Binder design against an MmcQ/YjbR family protein

The target was a DNA-binding protein of the MmcQ/YjbR family from Bacillota, possibly a single domain of it.

Target sequence: MERGEIFREIEKFGGAVYDHPFEEDAETAVLRHAHTRRWFGVWIRVPKRYFGEGEGGEFCLNVKCPPDLSAALRQNYAAVLPAWHMNKLHWVTLRLHGDLPDGEIAQLLRLSYDMTLPRRQPRPPFG

Starting minibinder, 75 residues: ELEELDKEFEEEVKKVREELGIDVSSIIEAYKKYKAAYDKLAKEESDESSPRYQERLFSIHNGMSLLIDKLIKLQ

Predicted complex (target, then binder):
Amino acid sequence: MERGEIFREIEKFGGAVYDHPFEEDAETAVLRHAHTRRWFGVWIRVPKRYFGEGEGGEFCLNVKCPPDLSAALRQNYAAVLPAWHMNKLHWVTLRLHGDLPDGEIAQLLRLSYDMTLPRRQPRPPFG
Amino acid sequence: ELEELDKEFEEEVKKVREELGIDVSSIIEAYKKYKAAYDKLAKEESDESSPRYQERLFSIHNGMSLLIDKLIKLQ
Repeated sequence: MERGEIFREIEKFGGAVYDHPFEEDAETAVLRHAHTRRWFGVWIRVPKRYFGEGEGGEFCLNVKCPPDLSAALRQNYAAVLPAWHMNKLHWVTLRLHGDLPDGEIAQLLRLSYDMTLPRRQPRPPFG
Repeated sequence: ELEELDKEFEEEVKKVREELGIDVSSIIEAYKKYKAAYDKLAKEESDESSPRYQERLFSIHNGMSLLIDKLIKLQ
């Protein structure tokens, strides 16, 4: 799944934008809610040594993921890894050209977007 | 991950300085600024699951990783 395909997928969400907030890193793209500015994804180059594959880098997608689903995906797909630069309990890194089909990547991206919506107001504390 | 980045940074600094004789003082100074930012984040935010903490931590780790990449590129 290529960079342009990822950006076209998030356009379908109706409330997503992307930007490049790092002055020293013009390539990393943050996928955000337009209203809240909350992150739901990061498109970032990950060093191949992280995968045990020698020199160079590979662009990957970080997404937020429920911990039980994350564990199941990491067990079943070589392309699903503990998150690069993010909390490893709540985020995963997805390789975009491995054993995870593009349809699954799109579904995980949508899930991350949905999980980071302000879907519920905080409940008042009970006395 | 910070401990792993620190180990890698020190290893690459050693290679560039000892094997190549290149002055990397500016890269070391920049890396120290990221370490200070991490220390400040850890003092100011106790909730490591908060979106703000996660986004700031990403920014710090990414900056450190880019400096390591600069050292590798000099080799």

The site lay mostly on the target's strands and loops. It combined a largely nonpolar patch (F22, T28, W39, V42, I44, H85 and M86) with acidic E24 and D25 and basic R38 and R49. The binder met it mainly through helix 3.

All structures and changes in binding came from computation, and none was measured. Each design was made from the best so far, called the parent sequence, and compared with it. Swapped positions always belong to the binder.

Design 1. Helix 3 took three swaps: Q to L at position 54, E to F at 55 and H to M at 61. On the target, Q54 had touched N87 and W91, E55 had met W39, and H61 had rested on H85. Predicted binding was about the same, and the parent sequence stayed. L54 now lay against target W39 and M86, F55 against P21 and F22, and M61 against H85. New nonpolar contacts may have offset lost hydrogen bonds.

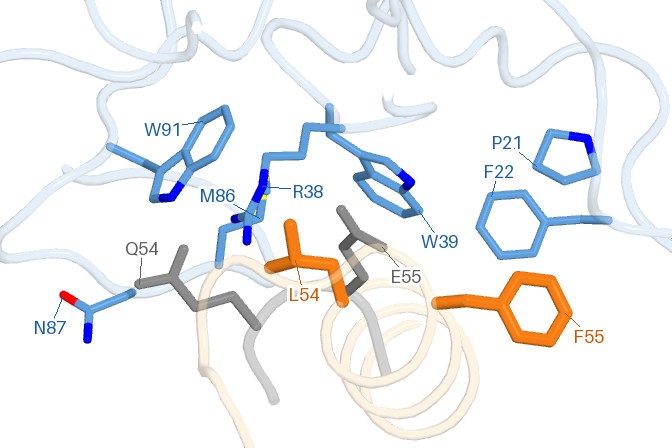
Swaps Q to L at 54 and E to F at 55 near target F22, W39 and M86, with old side chains gray, new ones orange and target residues blue. These views use one predicted model apiece and draw its polar contacts as dashes; only those that persist from model to model count as bonds in the text.

Design 2. The swaps were Q to R at position 54, F to W at 58 and I to L at 72. Q54 had hydrogen-bonded to target W91, F58 had spanned the nonpolar patch, and I72 had grazed target R49. The design underperformed badly in silico and could not be placed reliably on the target. Crowding at 58 was a possible cause, though the swaps were not separated.

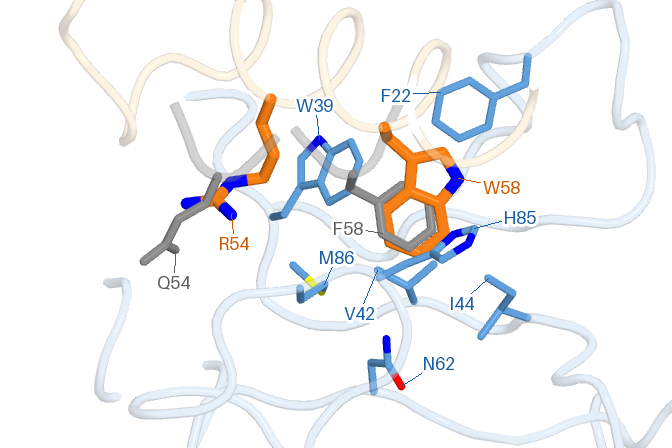
Swaps F to W at 58 and Q to R at 54 near target F22, W39 and M86.

Design 3. P to I at position 51 replaced a helix 3 proline that leaned on target R38. Predicted binding was weaker. Isoleucine kept that contact, but binder E55 lost its hydrogen bond to the backbone of target W39, perhaps reflecting a change in how the helix sat.

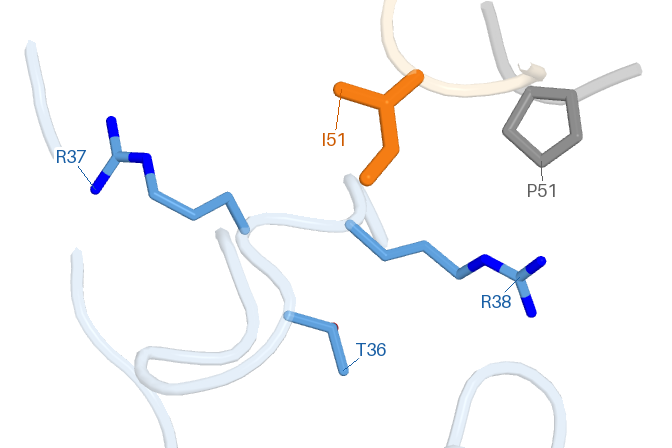
P to I at 51 beside target T36, R37 and R38.

Design 4. This design combined E to D at position 55, L to F at 57 and D to N at 69. E55 had hydrogen-bonded to target W39's backbone, L57 had brushed target H85, and D69 had formed a salt bridge with target R49. It was far inferior by the score, with no dependable binding geometry. Shortening one acid and neutralizing another could have cost polar contacts, but the bulkier F57 might also have contributed.

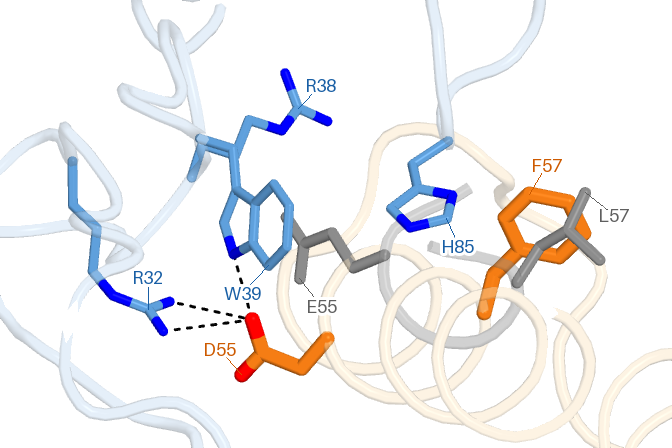
Swaps E to D at 55 and L to F at 57 near target R38, W39 and H85.

Design 5. E to P at position 48, a loop residue skimming target N87, accompanied P to I at 51, next to target R38. The pair underperformed in silico. Both new residues kept the same partners, so the contacts did not explain the decline.

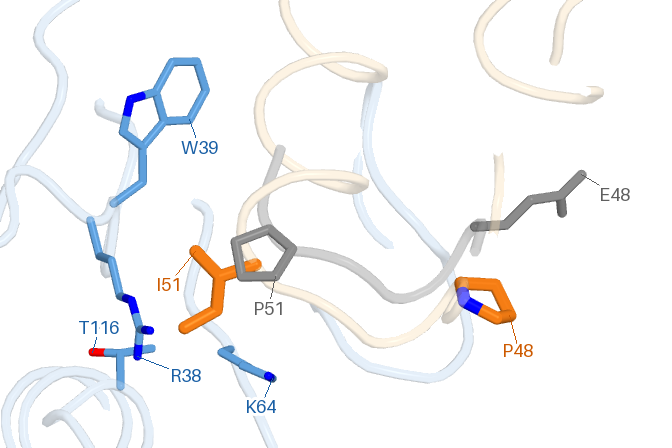
Swaps P to I at 51 and E to P at 48 near target R38, W39 and K64.

Design 6. E to D at position 48 shortened the loop acid that skimmed target N87. The result was inferior by the score. Aspartate made only glancing contact with target N87 and H90, leaving the cause unclear.

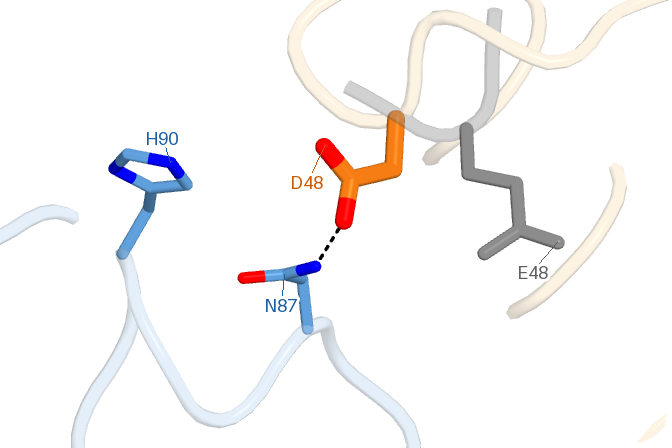
E to D at 48 beside target N87 and H90.

Design 7. E to M at position 55 came with N to F at 62. The old residues had hydrogen-bonded to target W39 and D25, respectively. Predicted binding weakened. M55 still touched target W39, and F62 reached target F22, D25, T28, I44 and H85, but both hydrogen bonds were gone. Broader packing apparently did not repay their loss.

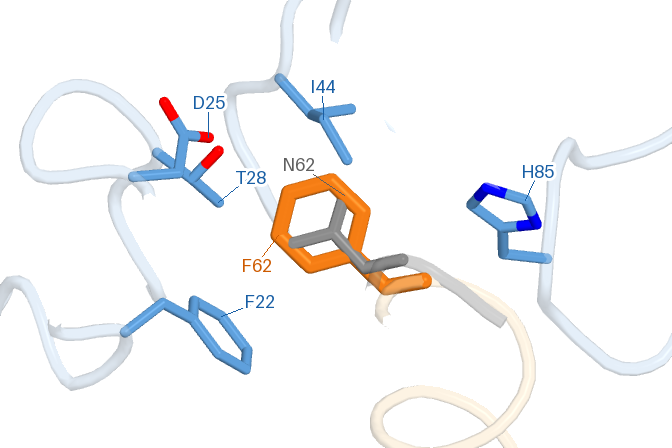
N to F at 62 among target F22, D25, T28, I44 and H85.

Design 8. The swaps were E to W at position 1, F to M at 58 and S to Y at 65. E1 had engaged target H85 and K88, F58 had covered the nonpolar patch, and S65 had grazed target W84 and H85. Predicted binding was much weaker, and the binder's placement was uncertain. Losing the ring at 58 was one plausible cause, and the added bulk elsewhere another.

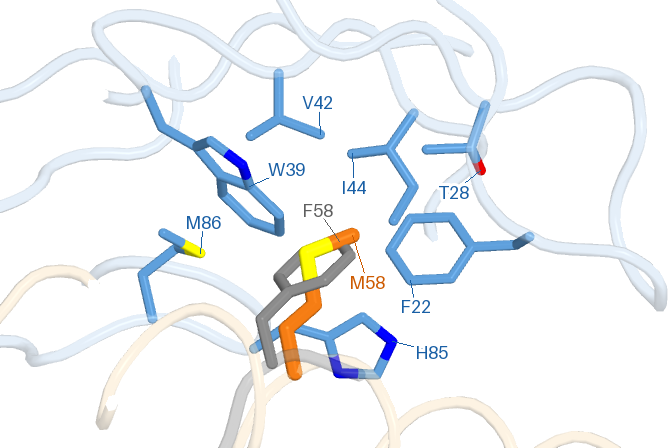
F to M at 58 among target F22, W39, I44 and M86.

Design 9. E to W at position 55 replaced the acid that lay against target W39 and hydrogen-bonded to its backbone. This design underperformed in silico. Tryptophan touched target P21, F22 and W39 without making that bond, and binder Q54 lost contact with target N87. The added aromatic surface seemingly fell short of compensating.

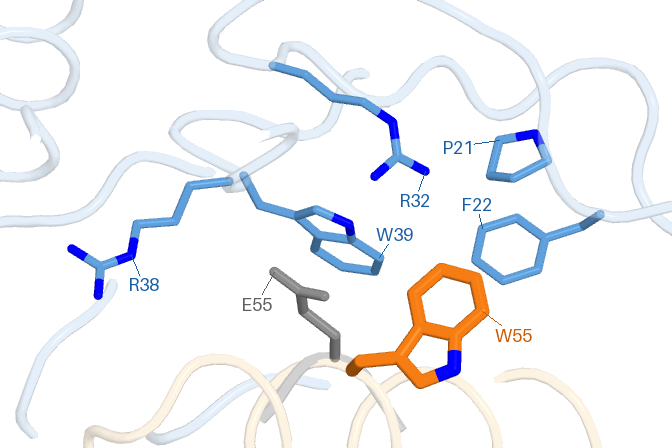
E to W at 55 near target P21, F22 and W39.

Design 10. F to W at position 58, now on its own, enlarged the ring seated in the target's nonpolar patch. The design was greatly inferior by the score, and no trustworthy arrangement emerged. A space that suited phenylalanine probably could not accommodate tryptophan's fused rings.

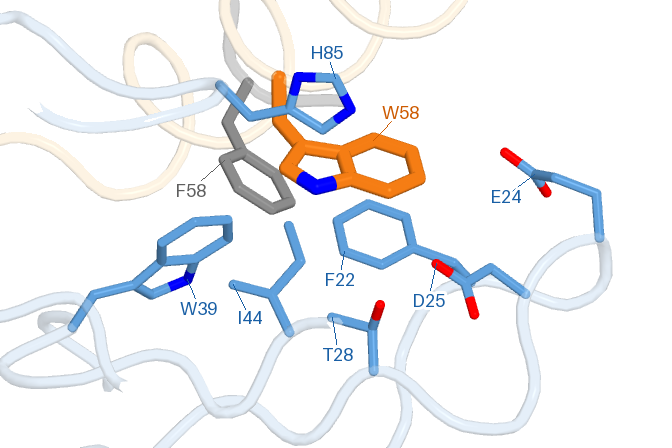
F to W at 58 near target F22, T28, W39 and H85.

Design 11. E to L at position 1 replaced the terminal acid, which had hydrogen-bonded to target H85 and paired with target K88. Predicted binding was weaker than for the parent sequence. Leucine merely rested on H85, suggesting that the polar contacts had helped in this setting.

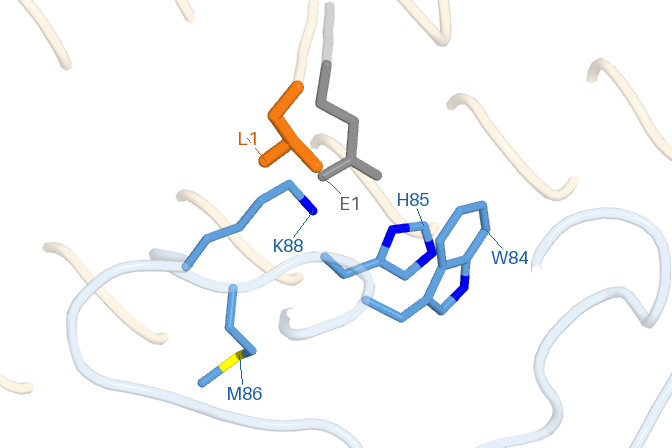
E to L at 1 beside target H85 and K88.

Design 12. E to Q at position 1 neutralized the partner of target K88, while F to I at 58 put a branched side chain in place of the ring on the nonpolar patch. The design underperformed by a wide margin in silico, without a reliable docking position. Isoleucine may have filled the patch poorly, although its effect was not isolated.

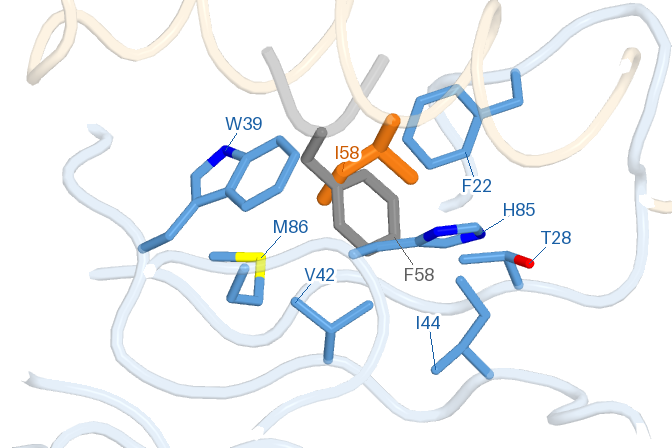
F to I at 58 among target F22, W39, V42 and I44.

Design 13. F to R at position 58 exchanged the same ring for a long, positively charged side chain. Predicted binding was far weaker, and the complex could not be modelled with confidence. Burying a charge among mostly nonpolar target residues would be expected to be costly.

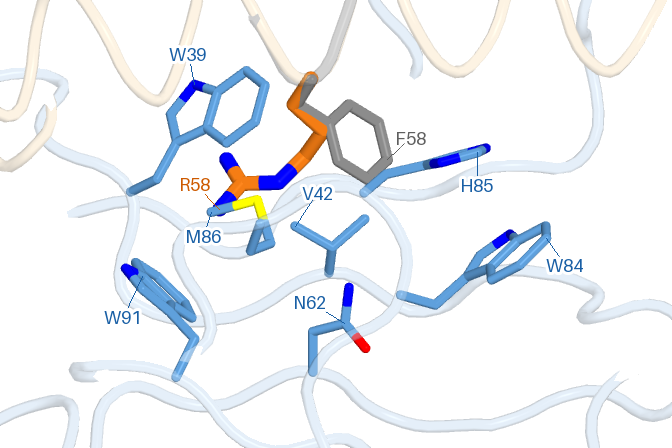
F to R at 58, with the variant laid onto the earlier design's pose, near target W39, V42 and M86.

Design 14. E to P at position 1 was combined with E to K at 48 and S to V at 65. E1 had engaged target H85 and K88, while E48 had brushed target N87 and S65 target W84 and H85. The design was about level by the score and was not kept. P1 and K48 had no lasting contacts, but V65 settled against target P47, W84 and H85. Gains there may have balanced losses at the terminus.

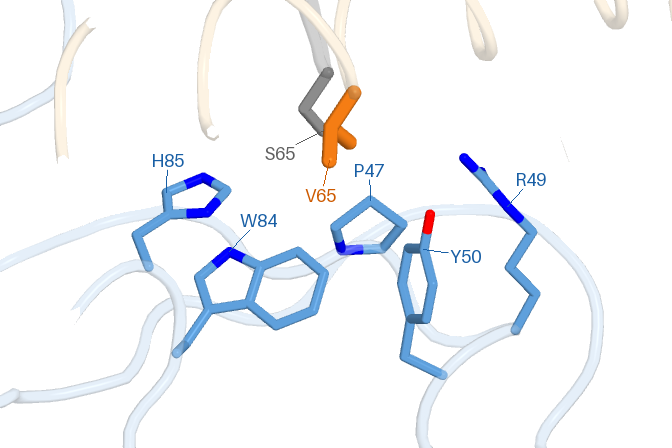
S to V at 65 near target P47, W84 and H85.

Design 15. S to P at position 65 changed a helix 3 residue that lightly touched target W84 and H85. It proved far inferior by the score, with no credible placement. Proline lacks a backbone amide hydrogen and likely disrupted the middle of the binding helix.

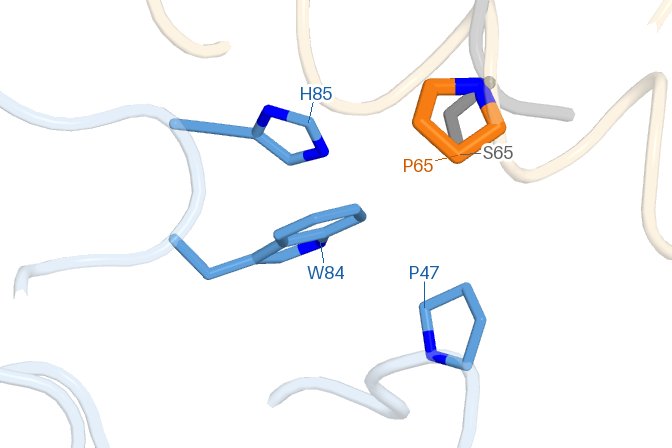
S to P at 65 near target P47, W84 and H85.

Design 16. Q to N at position 54 shortened the amide that touched target N87 and hydrogen-bonded to W91. It outperformed the parent sequence in silico and replaced it. The binder shifted, bringing N54 against target W39 and M86. Binder D47 and E55 gained salt bridges to target R38 and R32, respectively, while some contacts, including binder E1's with target K88, disappeared. The shorter side chain may have allowed a better overall seating.

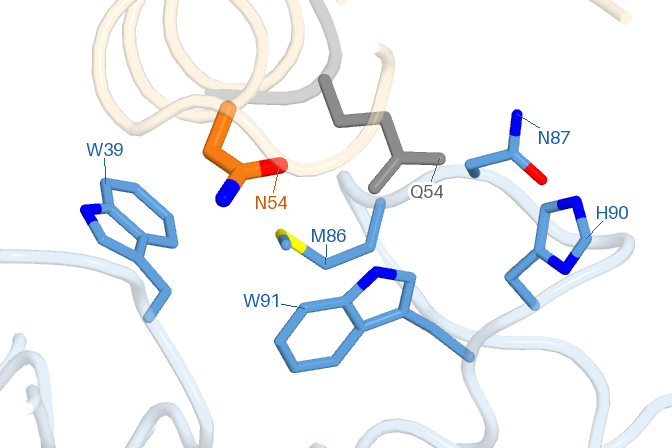
Q to N at 54 among target W39, M86, N87 and W91.

Design 17. P to I at position 51 was paired with N to H at 62. In the new parent sequence, P51 had touched target R37 and R38, and binder N62 had hydrogen-bonded to target H85. Predicted binding was stronger, and both swaps were carried forward. The binder moved again: I51 met target R38, W39 and T116, while H62 touched target F22, I44 and H85 and hydrogen-bonded to D25. Histidine plausibly supplied ring packing and polar bonding together. Since isoleucine had hurt earlier, it either suited the new setting or was outweighed by histidine.

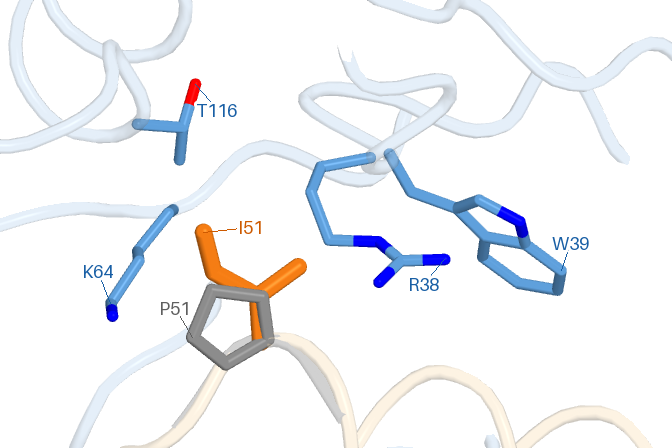
P to I at 51, with the old binder laid onto the new pose, near target R38, W39 and T116.

Design 18. The swaps were E to K at position 11, E to P at 48 and H to K at 61. E11, in helix 1, had no regular target partner, whereas E48 had hydrogen-bonded to target N87 and H61 to target H85's backbone. Superior by the score, this design became the parent sequence. K11 made no steady contact, P48 grazed target N87 and H90, and K61 lay on target H85, which binder E1 no longer touched. The contacts did not explain the gain; a stiffer loop or altered net charge might have.

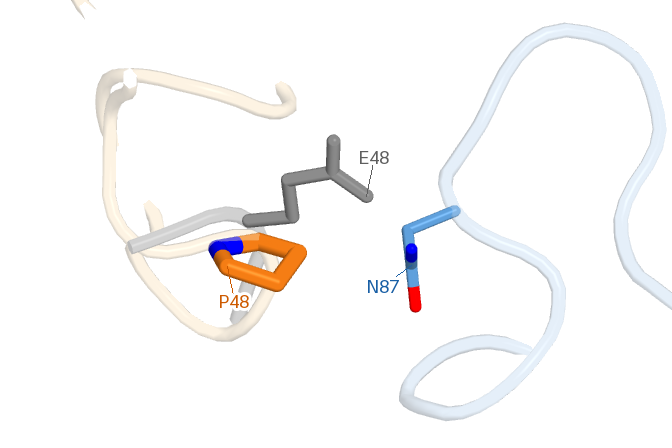
E to P at 48 beside target N87.

Design 19. I to K at position 51 came with K to L at 61. I51 had rested against target R38 and T116, and K61 against target H85. Predicted binding was much weaker, so the parent sequence stayed. L61 retained the H85 contact, while K51 kept R38 but lost T116. Placing lysine beside arginine may have caused repulsion, though neither swap was tested alone.

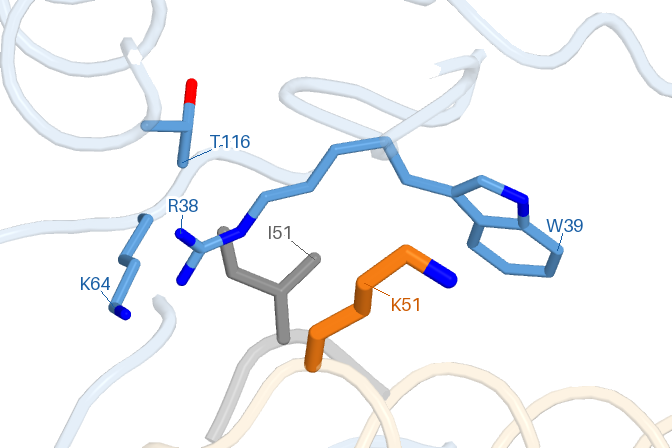
I to K at 51 near target R38, W39 and T116.

The best overall was design 18, far superior to the start by the score. It carried K11, P48, I51, N54, K61 and H62.

Final sequence: ELEELDKEFEKEVKKVREELGIDVSSIIEAYKKYKAAYDKLAKEESDPSSIRYNERLFSIKHGMSLLIDKLIKLQ

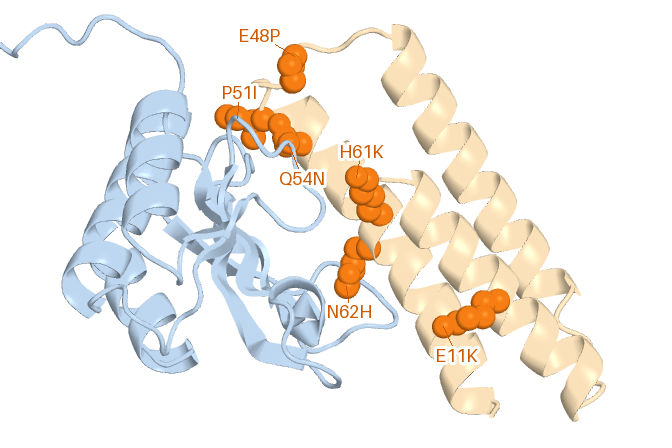
The final complex, with the target pale blue, the binder pale orange and side chains that differ from the start as orange spheres.

For this target, the predictions favored a helix anchored by phenylalanine at position 58, set against target F22, T28, W39, V42, I44, H85 and M86. Every design that replaced it fared far worse. Around it, they favored a short amide at 54 by target N87 and W91, and glutamate at 55 to reach target W39's backbone. With N54 present, they favored the pairing of nonpolar isoleucine at 51, by target R38 and T116, with histidine at 62, a polar ring by target F22 and D25. Binder E8 and K70 supplied opposite charges for target R49 and E24, though neither was varied.

The predictions disfavored proline at 65 within the helix and, less certainly, a positive charge at 51. Trading hydrogen-bonding side chains for nonpolar ones at 55 or 62 brought no predicted gain in the designs tried, even when they touched more of the target.